The starting design is a helical minibinder of 71 residues that lays its third and fourth helices against its target, a 2'-5' RNA ligase family protein from Candidatus Manganitrophaceae. All structures and outcomes here are computed predictions, not measurements, and real binding may differ.

The target sequence: MALNKCAVDIVLLPSEEIMDAALQMNQELLPHFEKKIVLDRNRCLPHLSLAMGALKEEDLPAAANFLEEIASYFPPIPLIFTGIDAGPIATGETVTAWKVDPTAVLQSLHETVFNRLSPLLTHDATAEGFIDFPDVAPASVDWVNRYPDAAAFARFSPHITLGIGALAPDRSFPPRGAASRLALCHLGNYCTCREILFETTLLG

The starting binder sequence: MEELEKLLLERVPRSDDPKETKEEVKEYIKSHGLDPKAVLSHLFRAVAENEENVEFVVVVIDVLIEMRRER

Structure prediction before any mutation:
């Protein structure tokens, strides 16, 4: 039998205060828009994507080792929020996100993660690799596979998705803070982070 | 410490050839017996002040990981 690959996202998970703020913003969106992204602390996590791809289950230990090595060299990453944007995603819905400044340290982490994990991450994810299978939009699969061309290196545009819809532009940003949690997450529909497969702490 | 940063930036060019850069960084670290944490602490401060150093930090981290695995 051919081994299925998991659709995965290597992410920063934000601080408790930023998580709380993201969950609150999501709760403000849900009454007014489609409930396709329902954030919580367990099954649909607020997160900042660093790299996406398909990963064989047998390669999970190697990916975890690479992430631990990276984490030993990077300090907690200050998150600098620059705006709140709403815009269409590949499936056609409008998504609201906090935009994060790709500071030099954050950019360095993204490029290091992408480069070190790229031998393990492939661009051939299928719907079967998502937690939500069979309820996975083709555009979600396509986004994971297009990540290198659309979102890596010079195109890195860090953000934290808050949910479907649009918020008033006068909303306050979350508290300033550093993110110290580096995680490998199993993806669901809309590229949501549905399960932590591995987590380590930026200690550097 | 600032002297270390200047030496690294001057000796390891910001170039299109990452293999050459990796070998120069590796040789510099070995020959001076540098502590990996001290090197990175300096570079992250330098990167915070100057975005053009991001690629150099990535290369240095690659080198440090590879050296740790080889030894």
């Amino acid at each position: 039998m051919a081994l299925n690959k998991c659709a995965v996202d290597i992410v920063l998970l934000p601080s408790e205060e930023i998580m709380d703020a993201a969950l609150q913003m999501n709760q403000e969106l849900l009454p007014h828009f489609e409930k396709k992204i329902v954030l919580d602390r367990n099954r649909c996590l607020p997160h900042l994507s660093l790299a996406m791809g398909a990963l064989k289950e047998e390669d999970l230990p190697a990916a975890a080792n690479f992430l631990e090595e990276i984490a030993s060299y990077f300090p907690p990453i200050p998150l600098i929020f620059t705006g709140i944007d709403a815009g269409p995603i590949a499936t056609g819905e409008t998504v609201t996100a906090w935009k994060v400044d790709p500071t030099a340290v954050l950019q360095s982490l993204h490029e290091t993660v992408f480069n070190r994990l790229s031998p393990l991450l492939t661009h051939d994810a299928t719907a079967e690799g998502f937690i939500d299978f069979p309820d996975v939009a083709p555009a979600s699969v396509d986004w994971v596979n297009r990540y290198p061309d659309a979102a890596a290196f010079a195109r890195f545009s860090p953000h934290i998705t808050l949910g479907i819809g649009a918020l008033a532009p006068d909303r306050s940003f979350p508290p300033r803070g550093a993110a110290s949690r580096l995680a490998l997450c199993h993806l669901g529909n809309y590229c949501t982070c549905r399960e932590i497969l591995f987590e380590t702490t930026l200690l550097g | 410490m600032e002297e270390l940063e200047k030496l690294l930036l001057e000796r390891v060019p910001r170039s299109d050839d990452p293999k050459e850069t990796k070998e120069e960084v590796k040789e510099y670290i070995k020959s001076h017996g540098l502590d990996p944490k001290a090197v990175l602490s300096h570079l992250f401060r330098a990167v915070a002040e100057n975005e053009e150093n991001v690629e150099f930090v990535v290369v240095v981290i690659d080198v440090l990981i590879e050296m740790r695995r080889e030894r």

From the binder's third helix, L40 rests on target Y73, F44 covers target F74, P75 and V105, and V47 meets target A104. Along the fourth helix, binder E51, V54 and V57 lie against the target patch formed by A104, Q107 and S108, while binder I61, L64 and I65 gather around the target's Y73 and F74 rings. Binder D62 and R69 form salt bridges with target R116 and E69 respectively, and binder R68 hydrogen bonds to target S72.

Each new design makes one or more replacements in the reference, the best binder so far, and is compared with it.

What happens with F44T, in the third helix? The design is predicted to bind far worse. The phenylalanine ring spans target F74, P75 and V105, whereas with threonine the binder cannot be placed reliably on the target. A small, partly polar side chain probably leaves too much of this hydrophobic patch uncovered.

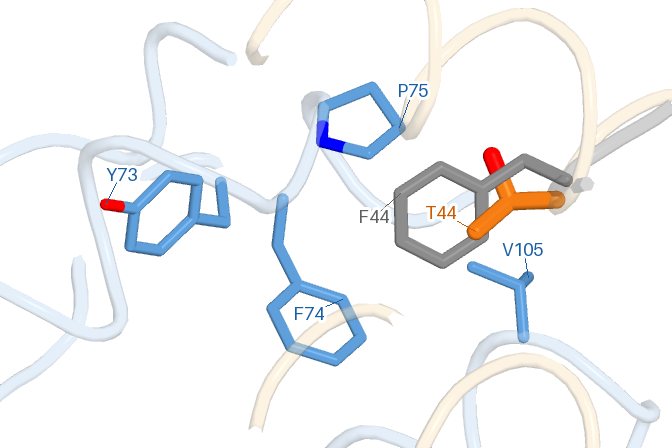
Binder F44T, with the old side chain in gray, the new one in orange, and target Y73, F74, P75 and V105 in blue. In every panel, a dashed line is a polar contact in that particular model; the text counts only contacts that most of the models share.

How does V58R fare in the fourth helix? Predicted binding is greatly reduced. The valine only grazes target S108, E111, T112 and N115, and the arginine design has no dependable binding arrangement. Arginine could in principle pair with target E111, but it may be too large for this space.

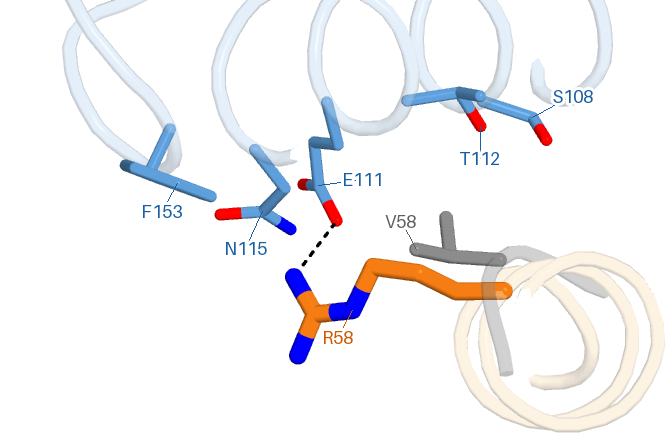
Binder V58R beside target S108, E111, T112 and N115.

What about L40M and V47A together? This design is predicted to bind far better and becomes the reference. Both positions lie in the third helix. Methionine keeps the leucine's contact with target Y73, while alanine only brushes target A104, against which the valine sits firmly. A flexible methionine may fit the ring better, or a smaller alanine may let the helix settle, but neither replacement can be credited separately.

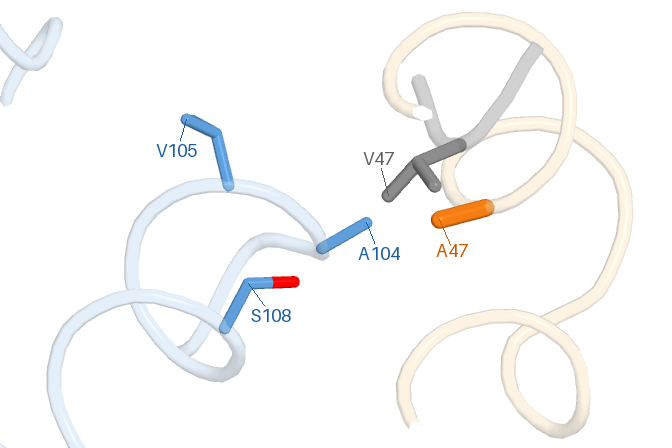
Binder V47A with target A104, V105 and S108.

What does V54I do, early in the fourth helix? Predicted binding is improved, and the replacement is carried forward. In the reference, valine contacts target A104 and S108; isoleucine keeps these and also reaches Q107. Its extra carbon plausibly fills this part of the surface better, although binder V57 loses its contact with target S108, and binder I61 its contact with target T112.

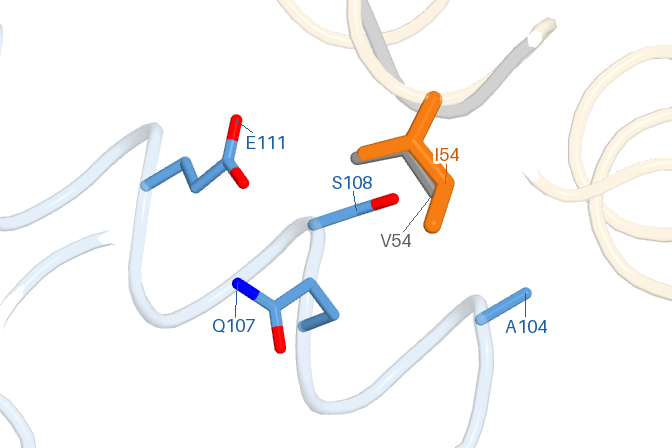
Binder V54I with target A104, Q107, S108 and E111.

How does the design respond to F44L? It is predicted to bind far worse, so F44 stays. Leucine still touches target P75 and V105 but gives up F74, which binder M40 now contacts. Since leucine is also hydrophobic, this result and the threonine one suggest that the patch favors the size and flat face of an aromatic ring.

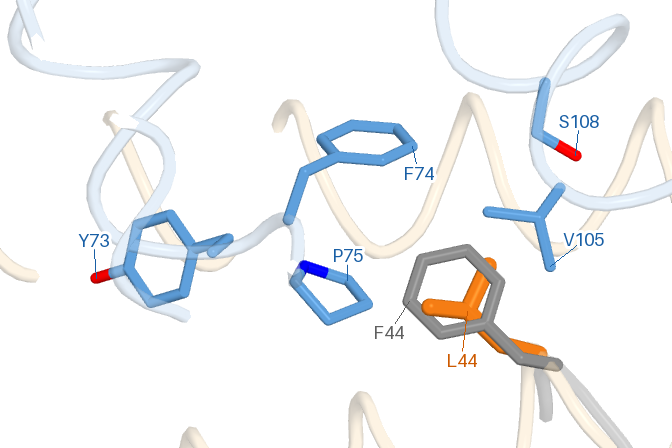
Binder F44L among target Y73, F74, P75, V105 and S108.

What follows from I65E, further along the fourth helix? Predicted binding is sharply reduced. Isoleucine lies among target E69, I70, Y73 and R116, and with glutamate no trustworthy complex emerges. Charged residues have carbon stems that can cradle a hydrophobic neighbor. Putting a carboxylate among them probably costs that packing and may repel target E69.

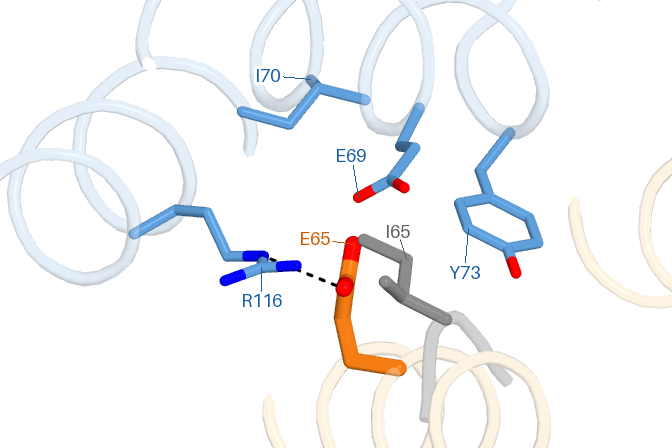
Binder I65E with target E69, I70, Y73 and R116.

And I61V, in the middle of the same helix? The design is predicted to bind better and takes over as the reference. Isoleucine contacts target F74, whereas the smaller valine meets Y73, F74 and T112. Binder V57 also regains target S108, though binder I54 loses target A104. Removing a carbon seems to let the helix seat more snugly.

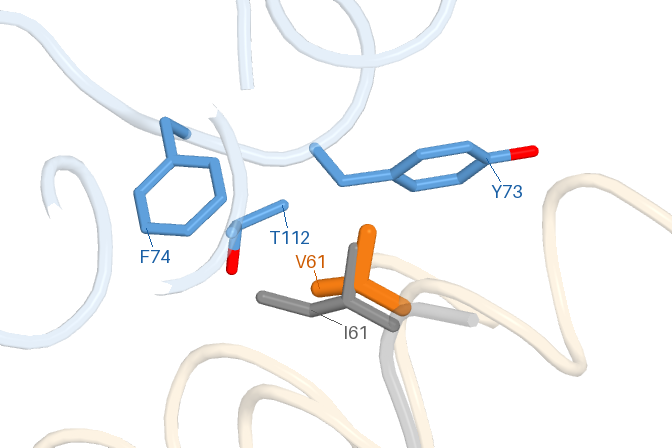
Binder I61V facing target Y73, F74 and T112.

What is the effect of E66Q? Predicted binding is essentially unchanged, and the reference keeps E66. Neither glutamate nor glutamine makes a lasting target contact from this spot on the fourth helix, which probably explains why removing the charge matters little.

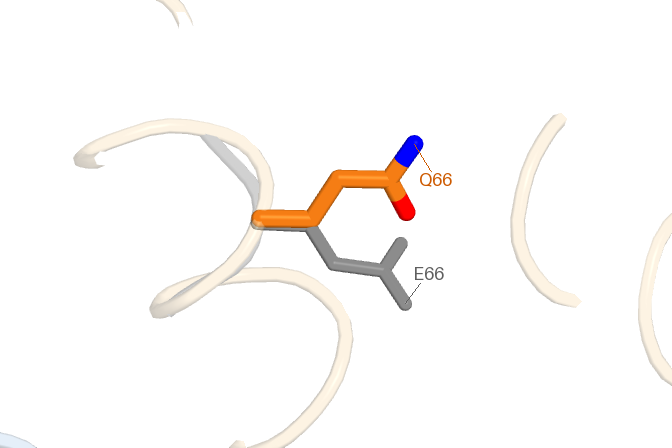
Binder E66Q, with no target residue near enough to be drawn.

How does A46K, in the third helix, compare? It is predicted to bind about as well as the reference and is not carried forward. Alanine has no consistent contact with the target, and lysine gains none despite its length and positive charge.

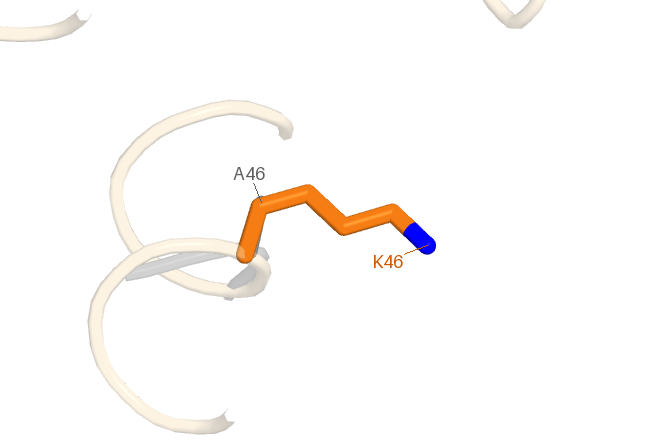
Binder A46K, with no target residue close enough to appear.

What happens when F44L is paired with V57T? The design is predicted to bind much worse. This time leucine keeps the ring's partners, target F74, P75 and V105. In the fourth helix, valine sits against target F74 and S108, while the more polar threonine merely skims S108. That lost packing may contribute, but F44L alone is very damaging in an earlier design, so threonine's share is unknown.

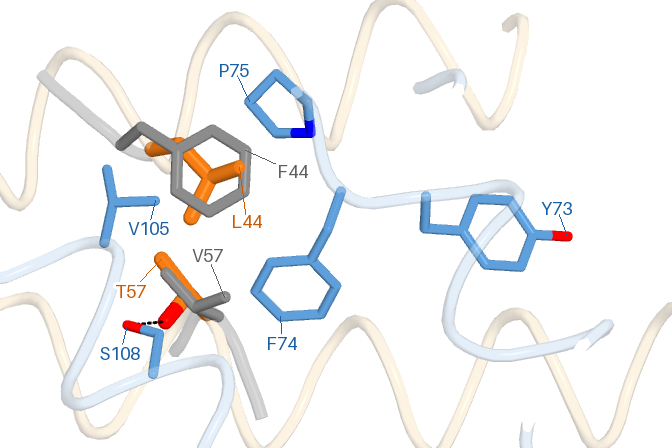
Binder F44L and V57T with target Y73, F74, P75, V105 and S108.

What about F44L with V58N? Predicted binding is greatly reduced. Leucine again contacts target F74, P75 and V105. Binder V58 rests against target E111 in this reference, and asparagine turns that contact into a hydrogen bond. Meanwhile target F74 gains binder M40 as a partner and loses binder V61. The new hydrogen bond does not rescue the design, though asparagine's own effect cannot be separated from leucine's.

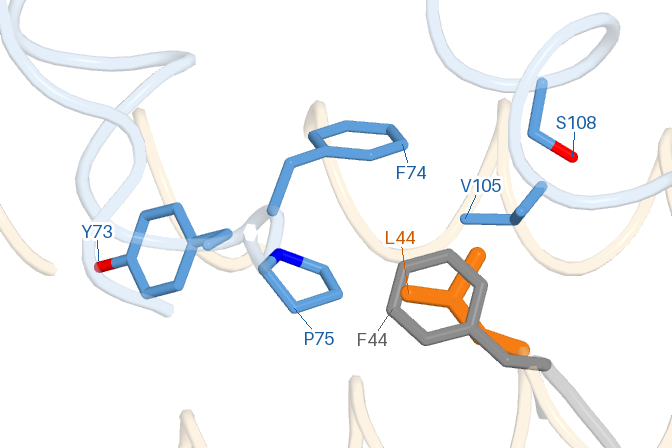
Binder F44L next to target Y73, F74, P75, V105 and S108.

Where does A47P lead? To a design predicted to bind far worse. Alanine's light touch on target A104 disappears, and binder L64 loses a backbone hydrogen bond with target Y73, although binder I54 gains target A104 and binder R69 gains target F66. Proline lacks the amide hydrogen that helices rely on, so it may distort the third helix and shift the whole interface.

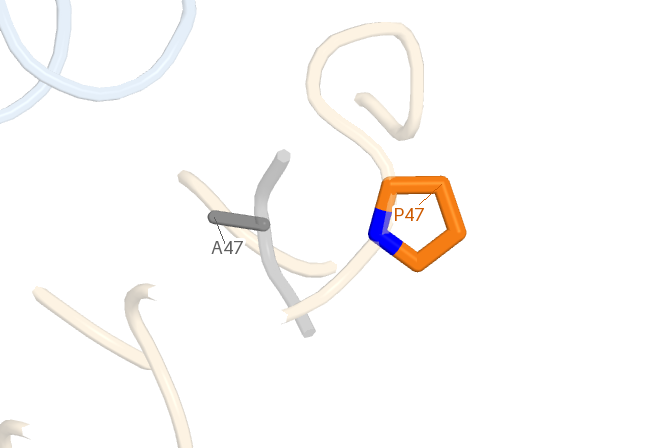
Binder A47P, with the old binder overlaid on the new pose and no target residue near enough to draw.

What does R71Q do at the binder's tail? Predicted binding is about the same, and R71 stays. This residue lies beyond the fourth helix, where neither arginine nor glutamine holds a stable contact with the target.

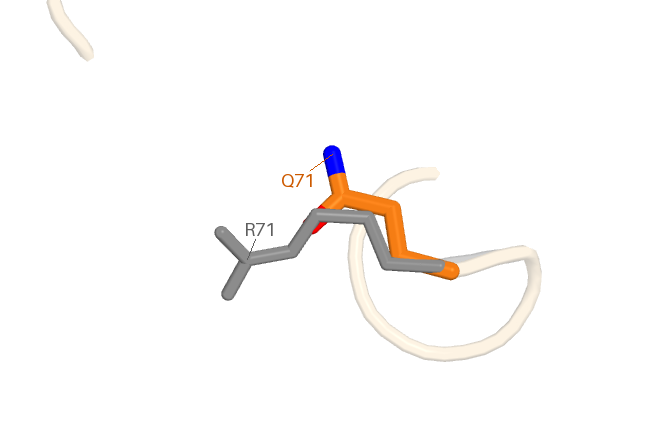
Binder R71Q, with no target residue within drawing range.

How do A48F and L64M fare together? The design is predicted to bind far worse. In the third helix, phenylalanine only grazes target A104, just as alanine does. In the fourth, methionine stays against target Y73 but lacks the backbone hydrogen bond seen with leucine. Either the added bulk or the altered fit at the tyrosine could be responsible, or both.

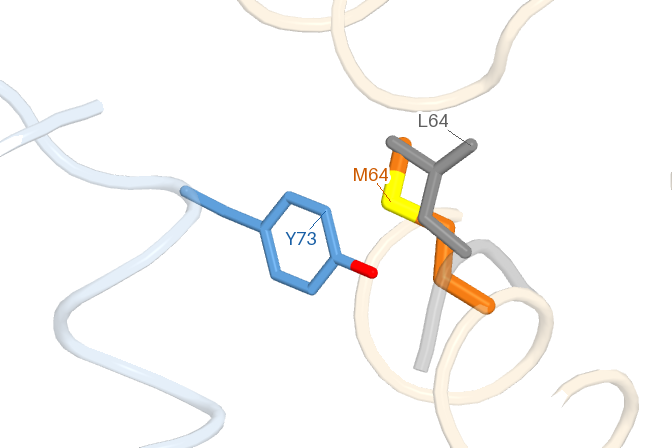
Binder L64M beside target Y73.

What comes of I65F? Predicted binding is strongly reduced. Phenylalanine keeps isoleucine's contacts with target E69, Y73 and R116 and adds I70. However, binder V61 loses target F74, and the backbone hydrogen bond between binder L64 and target Y73 disappears. The ring may prop the helix away from its neighbors' partners. Taken with I65E, this suggests that both size and hydrophobic character matter here.

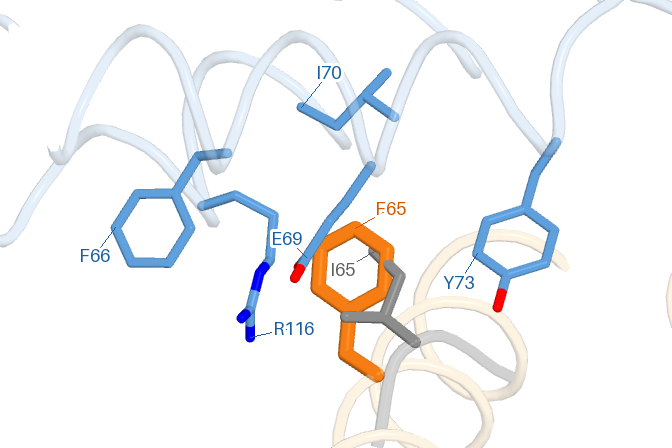
Binder I65F among target F66, E69, I70, Y73 and R116.

How does V58A compare with the reference? It is predicted to bind worse. Valine leans on target E111, whereas alanine makes only glancing contact with target T112 and N115. With arginine also unfavorable, the position appears to suit a compact side chain that is still large enough to reach the target.

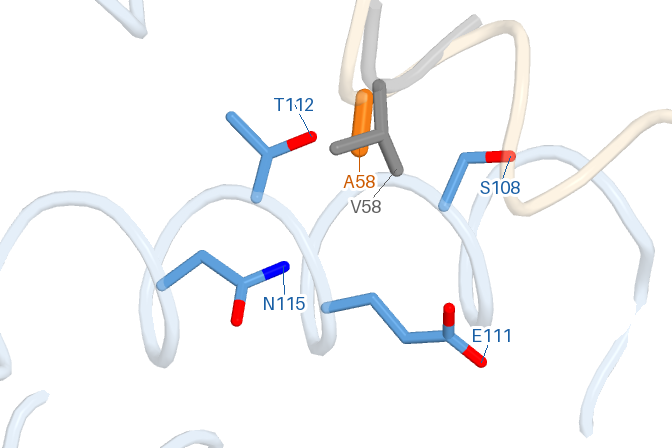
Binder V58A with target S108, E111, T112 and N115.

What happens with I54L and L64M? Predicted binding is much reduced. Isoleucine contacts target Q107 and S108, while leucine shifts to A104 and Q107. Methionine here preserves both the packing and the backbone hydrogen bond with target Y73, so loss of that bond cannot explain this result. Leucine's different branching may matter, but L64M appears in both this design and the poor A48F one, and the cause remains unresolved.

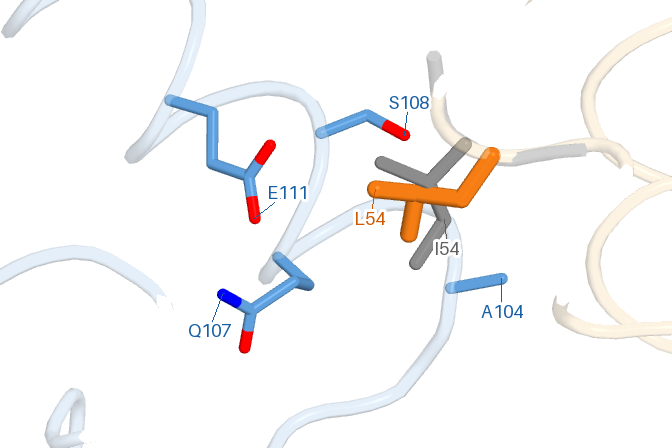
Binder I54L with target A104, Q107, S108 and E111.

What about A48Y? The design is predicted to bind worse, and A48 stays. Tyrosine, like alanine, makes only faint contact with target A104, so the larger side chain adds no evident packing. The contacts do not explain the decline.

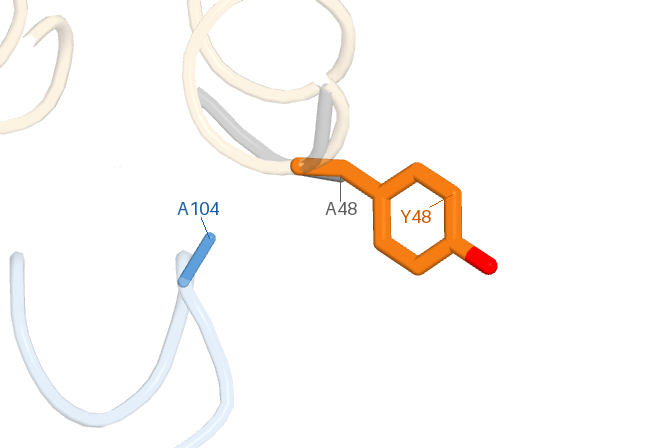
Binder A48Y near target A104.

The best design overall carries L40M, V47A, V54I and I61V. It is predicted to bind far better than the starting design, and its interface is modelled with confidence.

Its sequence: MEELEKLLLERVPRSDDPKETKEEVKEYIKSHGLDPKAVMSHLFRAAAENEENIEFVVVVVDVLIEMRRER

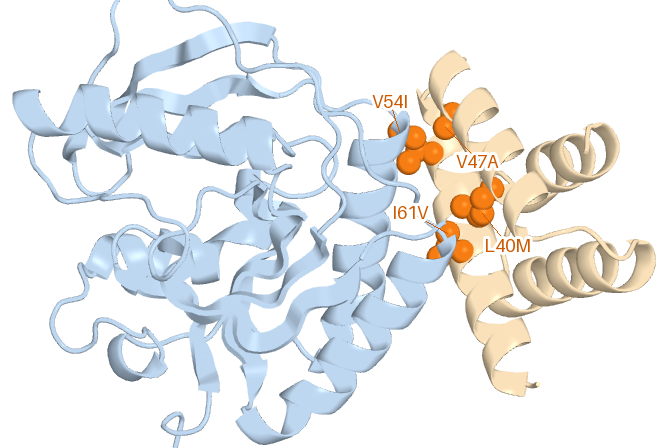
The whole final complex, with the target in pale blue, the binder in pale orange and the side chains that differ from the start as orange spheres.

For this target, the predictions favor a closely fitted hydrophobic face around its Y73, F74 and P75. Binder position 44 does best with phenylalanine among the residues tried. Compact branched side chains suit the binder's fourth helix: I54 against target Q107 and S108, V58 against target E111, V61 among target Y73, F74 and T112, and I65 among target E69, Y73 and R116. Binder M40 and A47 are favored as a pair. Binder V57 and L64 complete the packing, though their replacements are tested only in combination.

Beside this face, the best design retains the salt bridges from binder D62 to target R116 and from binder R69 to target E69, plus the hydrogen bond from binder R68 to target S72. Their importance is untested. The charge changes at binder positions 46, 66 and 71 make little predicted difference.

The predictions argue against shrinking the binder's F44, putting proline at 47 or an aromatic ring at 48, using arginine or alanine at 58, and placing glutamate or phenylalanine at 65. They favor side chains sized so that their neighbors can also stay against the target.